# Substitutions in a nanobody against a Bacteroidaceae DUF4248 protein

Target, a DUF4248 domain-containing protein from Bacteroidaceae: MIVDEEKFVIKAYLKADLARLYSPNLPAGYAMCKLRSWIRRNKELHAHMYEGGEGKGDHSYTRRQVRLIFEYLGEP

Starting nanobody, with residues numbered sequentially along the chain: QVQLQESGGGLVQAGGSLRLSCAASGSISSINMIDWDRQAPGKQRELVATIDRDDYTYYADSVKGRFTISRDNAKNTVYLQMNSLKPEDTAVYYCNAPVFIRPLVELNYWGQGTQVTVSS

Computed backbone of the complex, before any changes:
């Protein structure tokens, strides 16, 4: 099987790092605001984001959260 | 379907203060964040500050510590308090609402702008 080189790796990320993957031409802080807005607008995704006990003030998204983001918003 | 109206611009001396307002109307329930941008003569438009629905903020490095963005939900208005103004802050200031219509897809609604002029 040929590995798809564009495939994003599902793992924990700093929120700033993941946000810049989705918005590579934006400053990290603004990219984070945009990613948060996309998550919030997707009601099903938003409802599941913190079911694993993650904190909204955490600096990273967990692997569980990143999988959800990828599944609902698509790969960066 | 989103209308934005800026106000509060004017002429001020260096070191002075101004407060800009961005009043939103129309389909405002679709707005999750409001940005302030500025454009100086001969320069590209640049992001200055943003505030989202949860009051998280972002500021460009050039304005951190001098500018404060805030919102008044009852008036559907976002403010930019600009203190310690410098001549390089001279620009037309625009508010912008990115409205997210599909995953990773947005429409941007812009106001017509308000002039800020800082004299030395």
């Amino acid at each position: 099987m040929i590995v798809d080189e564009e495939k994003f790796v599902i793992k924990a990320y700093l929120k700033a790092d993941l946000a810049r993957l989705y918005s590579p031409n934006l400053p990290a802080g603004y990219a984070m605001c945009k990613l948060r807005s996309w998550i919030r607008r997707n009601k099903e995704l938003h409802a599941h984001m913190y079911e694993g006990g993650e904190g909204k003030g955490d600096h990273s998204y967990t692997r569980r959260q990143v999988r959800l983001i990828f599944e609902y918003l698509g790969e960066p | 379907q989103v209308q934005l109206q800026e106000s509060g611009g004017g002429l001020v001396q260096a070191g002075g203060s101004l407060r800009l307002s961005c009043a939103a109307s129309g389909s405002i329930s679709s707005i999750n964040m409001i940005d302030w941008d500025r454009q100086a003569p001969g320069k590209q438009r640049e992001l200055v500050a943003t505030i989202d629905r949860d009051d998280y903020t972002y500021y460009a490095d050039s304005v951190k510590g001098r500018f404060t963005i805030s919102r008044d939900n009852a008036k559907n208005t976002v403010y930019l308090q600009m203190n310690s103004l410098k001549p390089e802050d001279t620009a037309v200031y625009y508010c912008n609402a990115p409205v997210f219509i599909r995953p990773l897809v947005e429409l941007n609604y812009w106001g017509q702008g308000t002039q800020v002029t800082v004299s030395s």

All structures and binding effects below came from computed models of the complex, and none was measured.

## 1. D52W

Asp52, in the binder's CDR2, formed a salt bridge with target Arg36. Tryptophan there was strongly disfavored by the calculation, and the starting sequence remained the working design. The mutant could not be placed reliably on the target, probably because a bulky, neutral ring could not replace the charge pair.

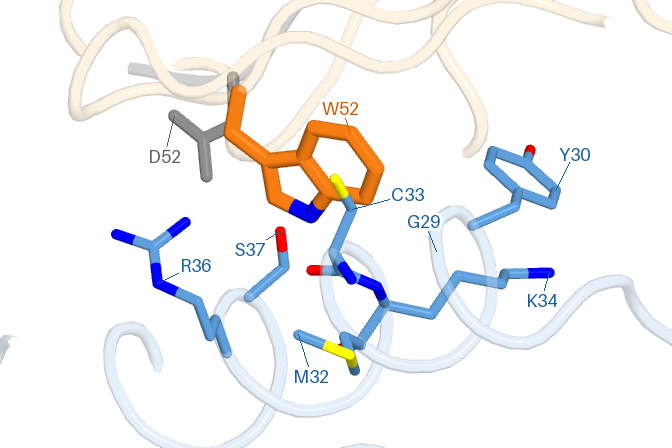
D52W laid onto the earlier pose near target Cys33, Arg36 and Ser37, with the old side chain gray, the new one orange and target residues blue. Each close-up shows one of several predicted models, with close polar atoms joined by dashes; some don't hold up in repeat predictions, and the text doesn't count them.

## 2. D54A

Nearby in CDR2, Asp54 paired with target Arg36 and Arg40. Alanine came out behind in the prediction and was dropped. Its binding geometry was uncertain, but the result suggested that these arginines needed an acidic partner.

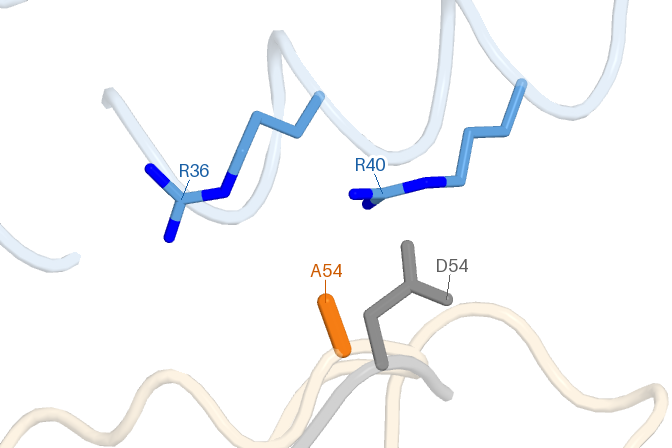
D54A beside target Arg36 and Arg40.

## 3. N32D, F100L, L104I

Asn32 in CDR1 only grazed target Ser37, Arg40 and Arg41. In CDR3, Phe100 lay against target Ser37 and Trp38 with a backbone hydrogen bond to Arg41, while Leu104 touched target Tyr22 and Trp38.

The combination was computed to be favorable and became the working design. Asp32 hydrogen-bonded to Ser37, paired with Arg40 and rested against Arg41. Leu100 contacted Trp38 and Arg41, and Ile104 additionally reached target Leu73. Binder Glu106 gained a hydrogen bond to Trp38, while Asp52 lost its salt bridge. Another acid among the arginines plausibly helped, though no substitution could be credited alone.

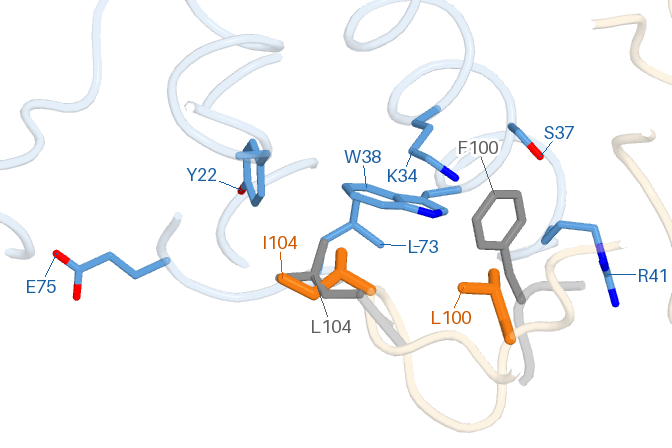
F100L and L104I near target Tyr22, Trp38, Arg41 and Leu73.

## 4. T50H, P98V, E106D

Thr50 in CDR2 touched target Tyr30 and Cys33. In CDR3, Pro98 brushed target Lys34, and Glu106 bonded to target Lys34 and Trp38.

This mutant came out far behind in the prediction and was discarded. His50 kept the same neighbors, Val98 skimmed Tyr30, and Asp106 held the Lys34 salt bridge without the Trp38 bond. The binder shifted, and its Asp32 traded Ser37 and Arg40 for a salt bridge to target Arg41. A bulkier residue at 50 or a shorter acid at 106 might have forced the move.

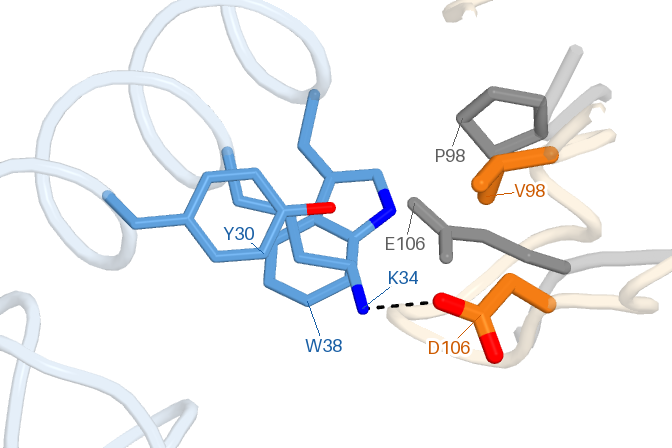
P98V and E106D near target Tyr30, Lys34 and Trp38.

## 5. D35Y

Binder Asp35, in CDR1, sat against target Tyr30 and hydrogen-bonded to it. Tyrosine was predicted to be very harmful and was not kept. No dependable complex emerged, perhaps because the large ring crowded a spot suited to a compact hydrogen-bond acceptor.

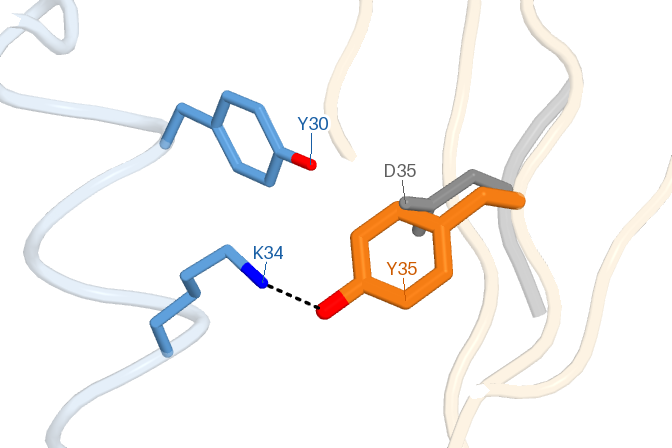
D35Y beside target Tyr30 and Lys34.

## 6. S30Y

Ser30 in CDR1 made a backbone hydrogen bond to target Arg41. Tyrosine was predicted to be harmless but no better, so serine stayed. The new residue met Arg41 only lightly, suggesting that the ring found little to engage.

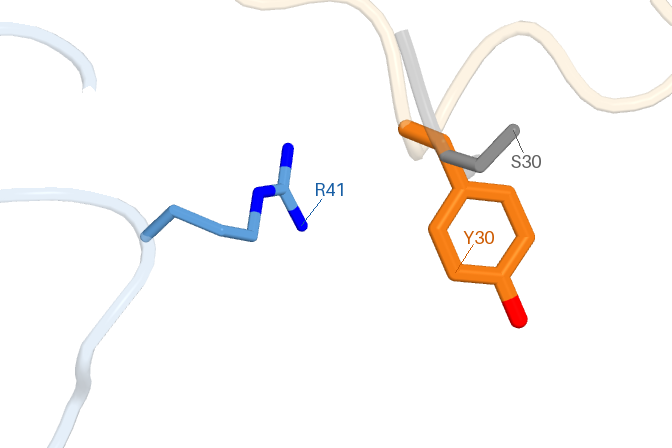
S30Y next to target Arg41.

## 7. R53Y, D54N, L100V

In CDR2, Arg53 lay near the like-charged target Arg41, and Asp54 paired with target Arg40. Binder Leu100 touched target Trp38 and Arg41.

The calculation disfavored the set, leaving the working design unchanged. Tyr53 leaned on Arg40 and Val100 kept leucine's partners, but Asn54 had no lasting contact. Binder Asp32 and Asp52 gained salt bridges to target Arg41 and Arg36, respectively. Losing the charge at 54 was a likely cost, consistent with D54A.

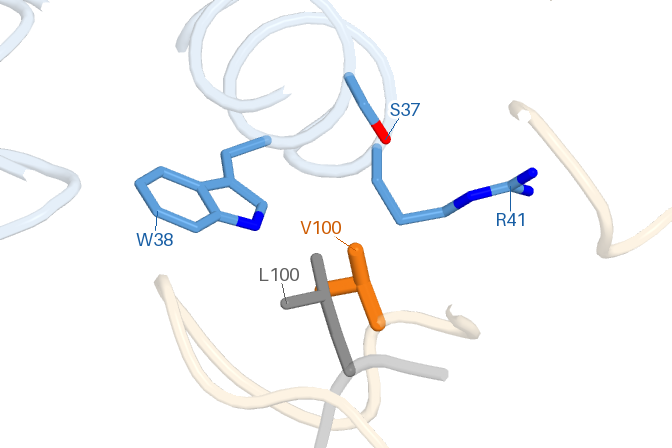
L100V near target Ser37, Trp38 and Arg41.

## 8. D32E

Binder Asp32 engaged target Ser37, Arg40 and Arg41. Lengthening it to glutamate was computed to be unfavorable, and aspartate was retained. Glu32 kept both arginine contacts but lost the Ser37 hydrogen bond, even as binder Asp52 and Asp54 picked up target Arg36. The shorter acid apparently fitted this spot better.

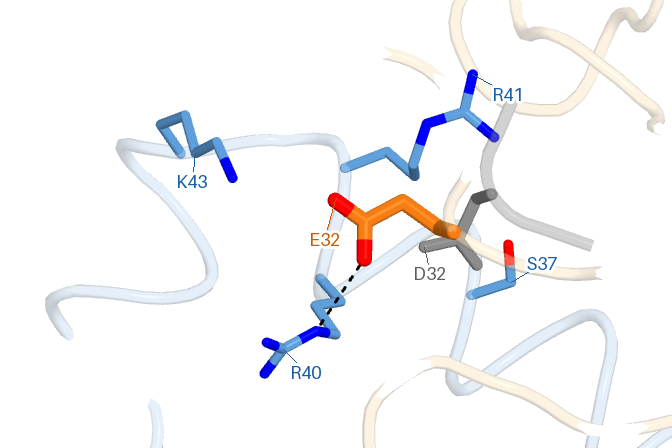
D32E among target Ser37, Arg40 and Arg41.

## 9. I31W

Ile31 in CDR1 made glancing contact with target Arg41. The tryptophan mutant came out behind in the prediction and was set aside. Trp31 found no stable partner, binder Ser30 lost its bond to Arg41, and binder Asp54 no longer lay snugly against target Arg40. Although Asp52 regained its salt bridge, the ring may have disturbed the loop.

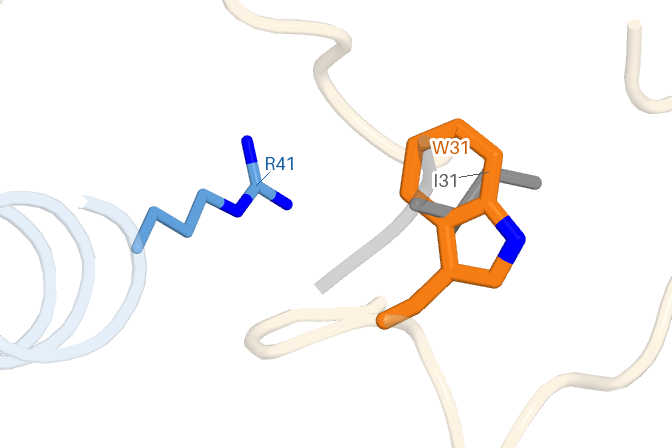
I31W near target Arg41.

## 10. D54E

Binder Asp54 rested against target Arg40 in a salt bridge. Glutamate was favored by the calculation and entered the working design. It made the same contacts, so these did not explain the gain. Its extra methylene may have allowed a more comfortable charge pairing.

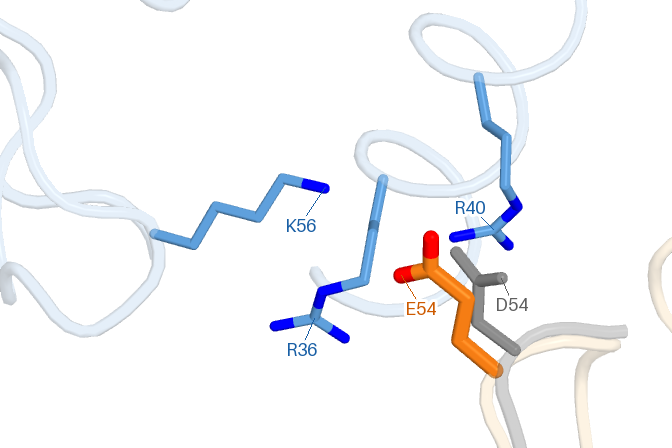
D54E near target Arg36, Arg40 and Lys56.

## 11. D35E, Y58L, I104L

Binder Asp35 hydrogen-bonded to target Tyr30, and Tyr58 in CDR2 covered target Pro27, Gly29 and Tyr30. Binder Ile104 touched target Tyr22, Trp38 and Leu73.

Together the substitutions were computed to be highly unfavorable, and none was kept. Glu35 and Leu104 preserved their predecessors' contacts, while Leu58 exchanged Pro27 for target Cys33. Binder Thr50 lost Cys33 and Pro103 lost Leu73, though Glu54 reached target Lys56. Removing the flat ring or lengthening the acid could have spoiled the fit around Tyr30.

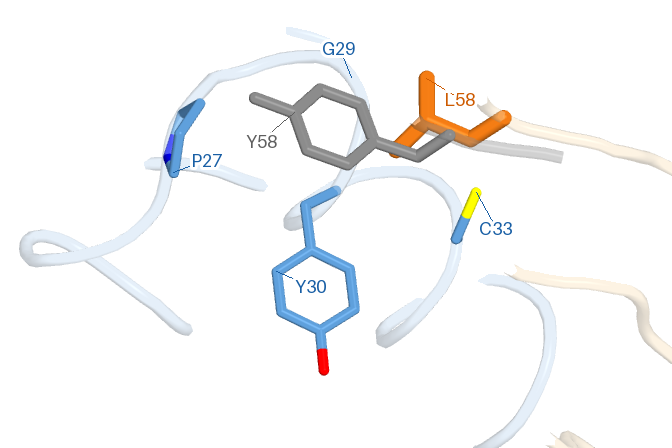
Y58L beside target Pro27, Gly29, Tyr30 and Cys33.

## 12. P98K

Pro98 in CDR3 scarcely reached target Lys34. Lysine came out ahead in the prediction and was carried forward. Lys98 lay against Lys34, binder Asp32 switched from its bonds with target Ser37 and Arg40 to a salt bridge with Arg41, and binder Thr50 lost target Cys33. Charge could not readily explain a gain between lysines. Contact along their hydrocarbon stems, or a backbone freed from proline, might have contributed.

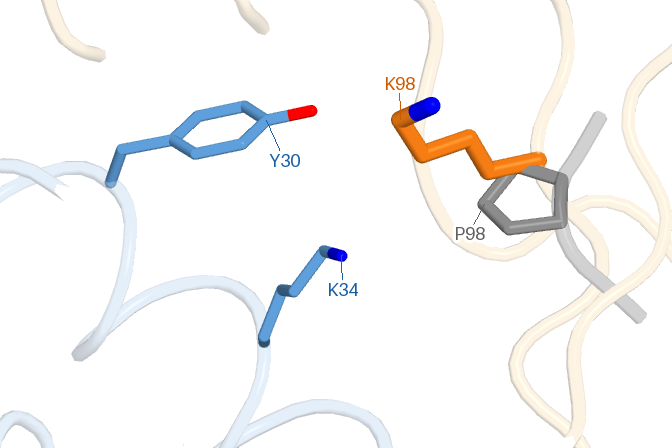
P98K near target Tyr30 and Lys34.

## 13. K98H, L100Y, P103R

In CDR3, Lys98 touched target Lys34, and Leu100 now lay against target Lys34 and Ser37 with a backbone bond to Arg41. Pro103 nestled against target Tyr22, Trp38 and Leu73.

The trio was predicted to be harmful and was not adopted. His98 hydrogen-bonded to target Tyr30, Tyr100 added Trp38, and Arg103 reached target Pro76 and bonded to the backbone of Leu73 and Glu75. However, binder Arg102 lost its backbone bond to Trp38. The new contacts may have come at the expense of the loop shape that proline supported.

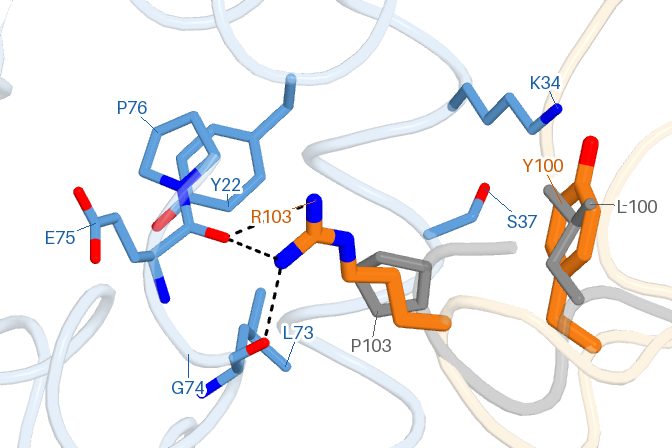
L100Y and P103R near target Tyr22, Lys34, Ser37, Leu73, Glu75 and Pro76.

## 14. E106Y

Glu106 in CDR3 formed a salt bridge with target Lys34. The calculation heavily disfavored tyrosine, so glutamate stayed. The mutant had no well-defined placement. Removing the acid probably left Lys34 uncompensated, with binder Lys98 close by.

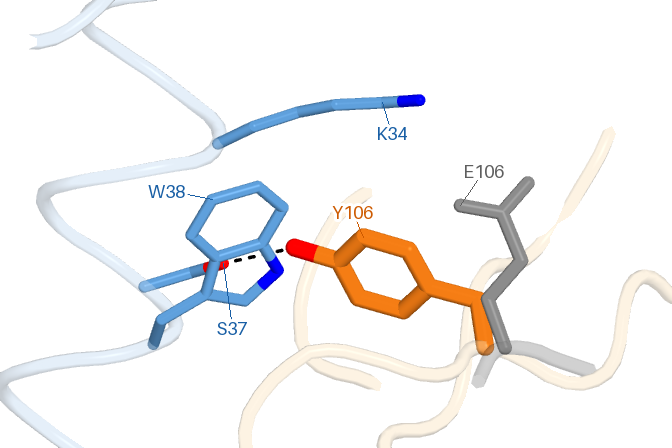
E106Y near target Lys34, Ser37 and Trp38.

## 15. D52K

In the working design, binder Asp52 was again paired with target Arg36. Reversing its charge was predicted to be very harmful, and the substitution was dropped. Lys52 touched only target Cys33 and was probably repelled by Arg36. As with D52W, the result pointed to a need for a small acid.

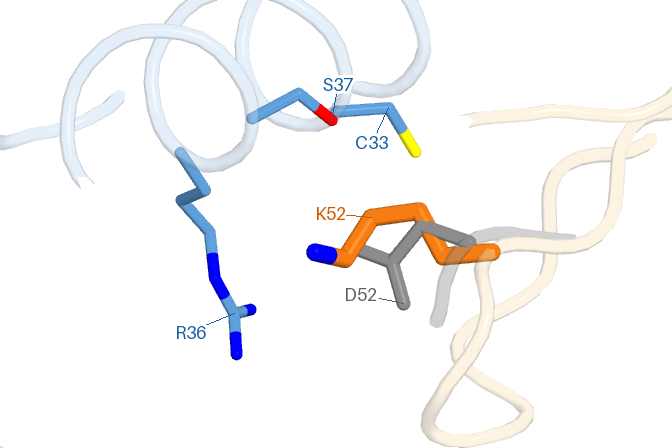
D52K beside target Cys33, Arg36 and Ser37.

## 16. S30N, D32N, L100F

Binder Ser30 and Leu100 both bonded through their backbones to target Arg41, with which binder Asp32 formed a salt bridge. Asp32 also touched target Ser37, and Leu100 touched Ser37 and Lys34.

The mutant fell far behind in the prediction and was abandoned. Asn30 had no persistent contact, and Asn32 only grazed Ser37 and Arg41. Phe100 kept the backbone bond and lay against Ser37, Arg41 and target Trp38. Binder Tyr58, Lys98 and Arg102 also lost contacts. Neutralizing position 32 was a plausible cause, but it was not isolated.

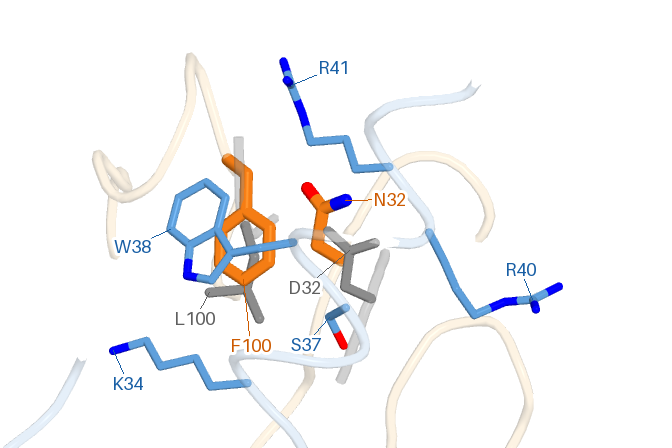
D32N and L100F near target Ser37, Trp38, Arg40 and Arg41.

## 17. T50I, Y58F, V99A

Binder Thr50 touched target Tyr30, binder Tyr58 covered target Pro27, Gly29 and Tyr30, and Val99 in CDR3 brushed target Arg41.

These substitutions were strongly disfavored by the calculation and left out. Each new residue kept its predecessor's partners, yet binder Asp35 lost Tyr30 entirely and Lys98 lost target Lys34. Removing hydroxyl groups near Tyr30 may have unsettled its polar surroundings.

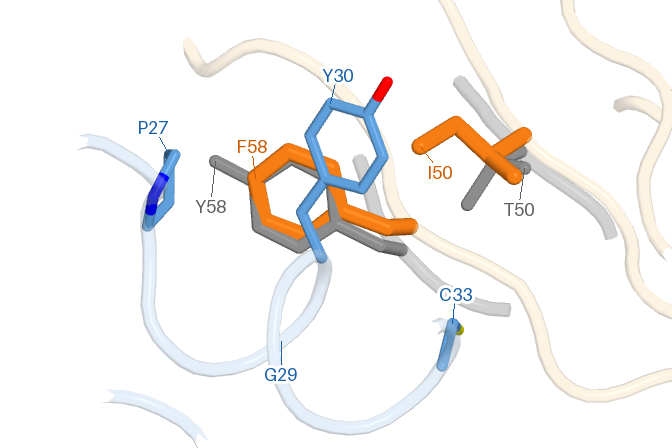
T50I and Y58F near target Pro27, Gly29, Tyr30 and Cys33.

## 18. V99I

Binder Val99 had only marginal contact with target Arg41. With isoleucine the prediction came out about level, and valine was retained. Ile99 was equally peripheral, so its extra carbon probably had little to act on.

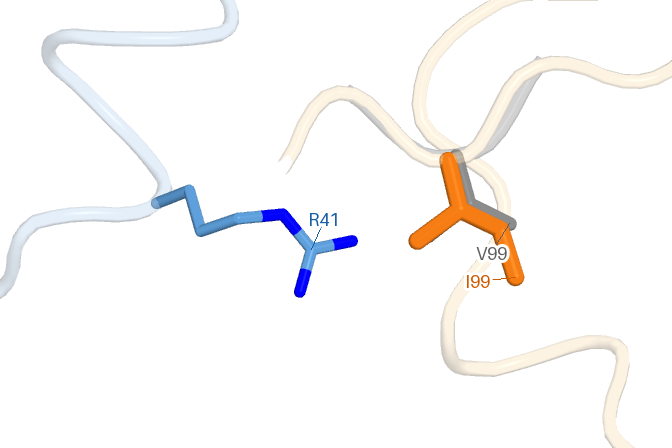
V99I near target Arg41.

## 19. M33Y

Met33 in CDR1 fitted against target Tyr30, Cys33 and Lys34. Tyrosine was computed to be very unfavorable, and methionine stayed. Tyr33 kept those neighbors, reached target Ser37 and hydrogen-bonded to Lys34, and CDR2 gained contacts too. However, binder Lys98 and Leu100 lost Lys34, and Arg102 lost its bond to target Trp38. The rigid ring likely displaced CDR3 where flexible methionine had left room.

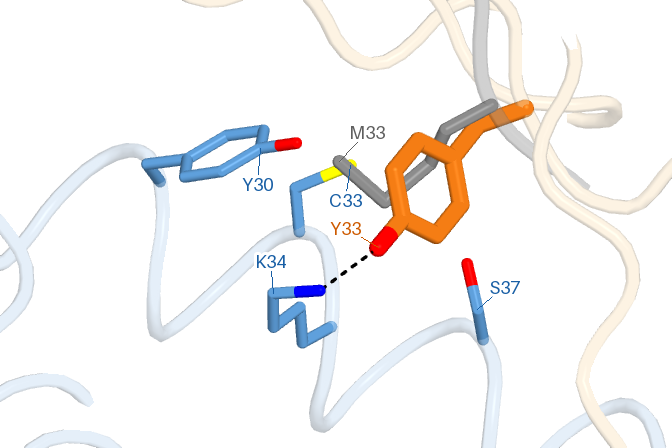
M33Y among target Tyr30, Cys33, Lys34 and Ser37.

## Final design

The best design was mutant 12, carrying N32D, D54E, P98K, F100L and L104I. It came out far ahead of the start in the prediction, with a confidently modelled interface.

Final sequence: QVQLQESGGGLVQAGGSLRLSCAASGSISSIDMIDWDRQAPGKQRELVATIDREDYTYYADSVKGRFTISRDNAKNTVYLQMNSLKPEDTAVYYCNAKVLIRPIVELNYWGQGTQVTVSS

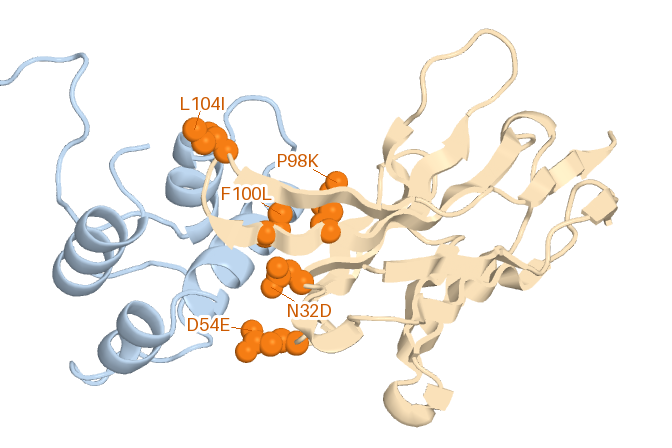
The final complex, with the target pale blue, the binder pale orange and side chains that differ from the start as orange spheres.

## What the target wants from a binder

The predictions favored acids facing the target's basic helical surface: binder Asp52 for Arg36, Glu54 for Arg40, Asp32 for Arg41 and Glu106 for Lys34. Length mattered, with aspartate preferred at 32 and glutamate at 54.

Around target Tyr30, they favored keeping binder Asp35 as a compact hydrogen-bond partner and Met33 as a flexible nonpolar one, alongside Thr50, Tyr58 and framework Leu47. In CDR3, Lys98 and Leu100 lay against target Lys34, and Pro103 covered the hydrophobic patch of target Tyr22, Trp38 and Leu73. The evidence for positions 50, 58, 100 and 103 came only from combined substitutions, and the Leu47 contact was untested.

The calculations argued against removing or reversing the acidic charges, and against the bulky aromatics tried at binder positions 31, 33, 35, 52 and 106. Single substitutions at the peripheral positions 30 and 99 made little predicted difference. New contacts were often not enough when established ones were lost elsewhere.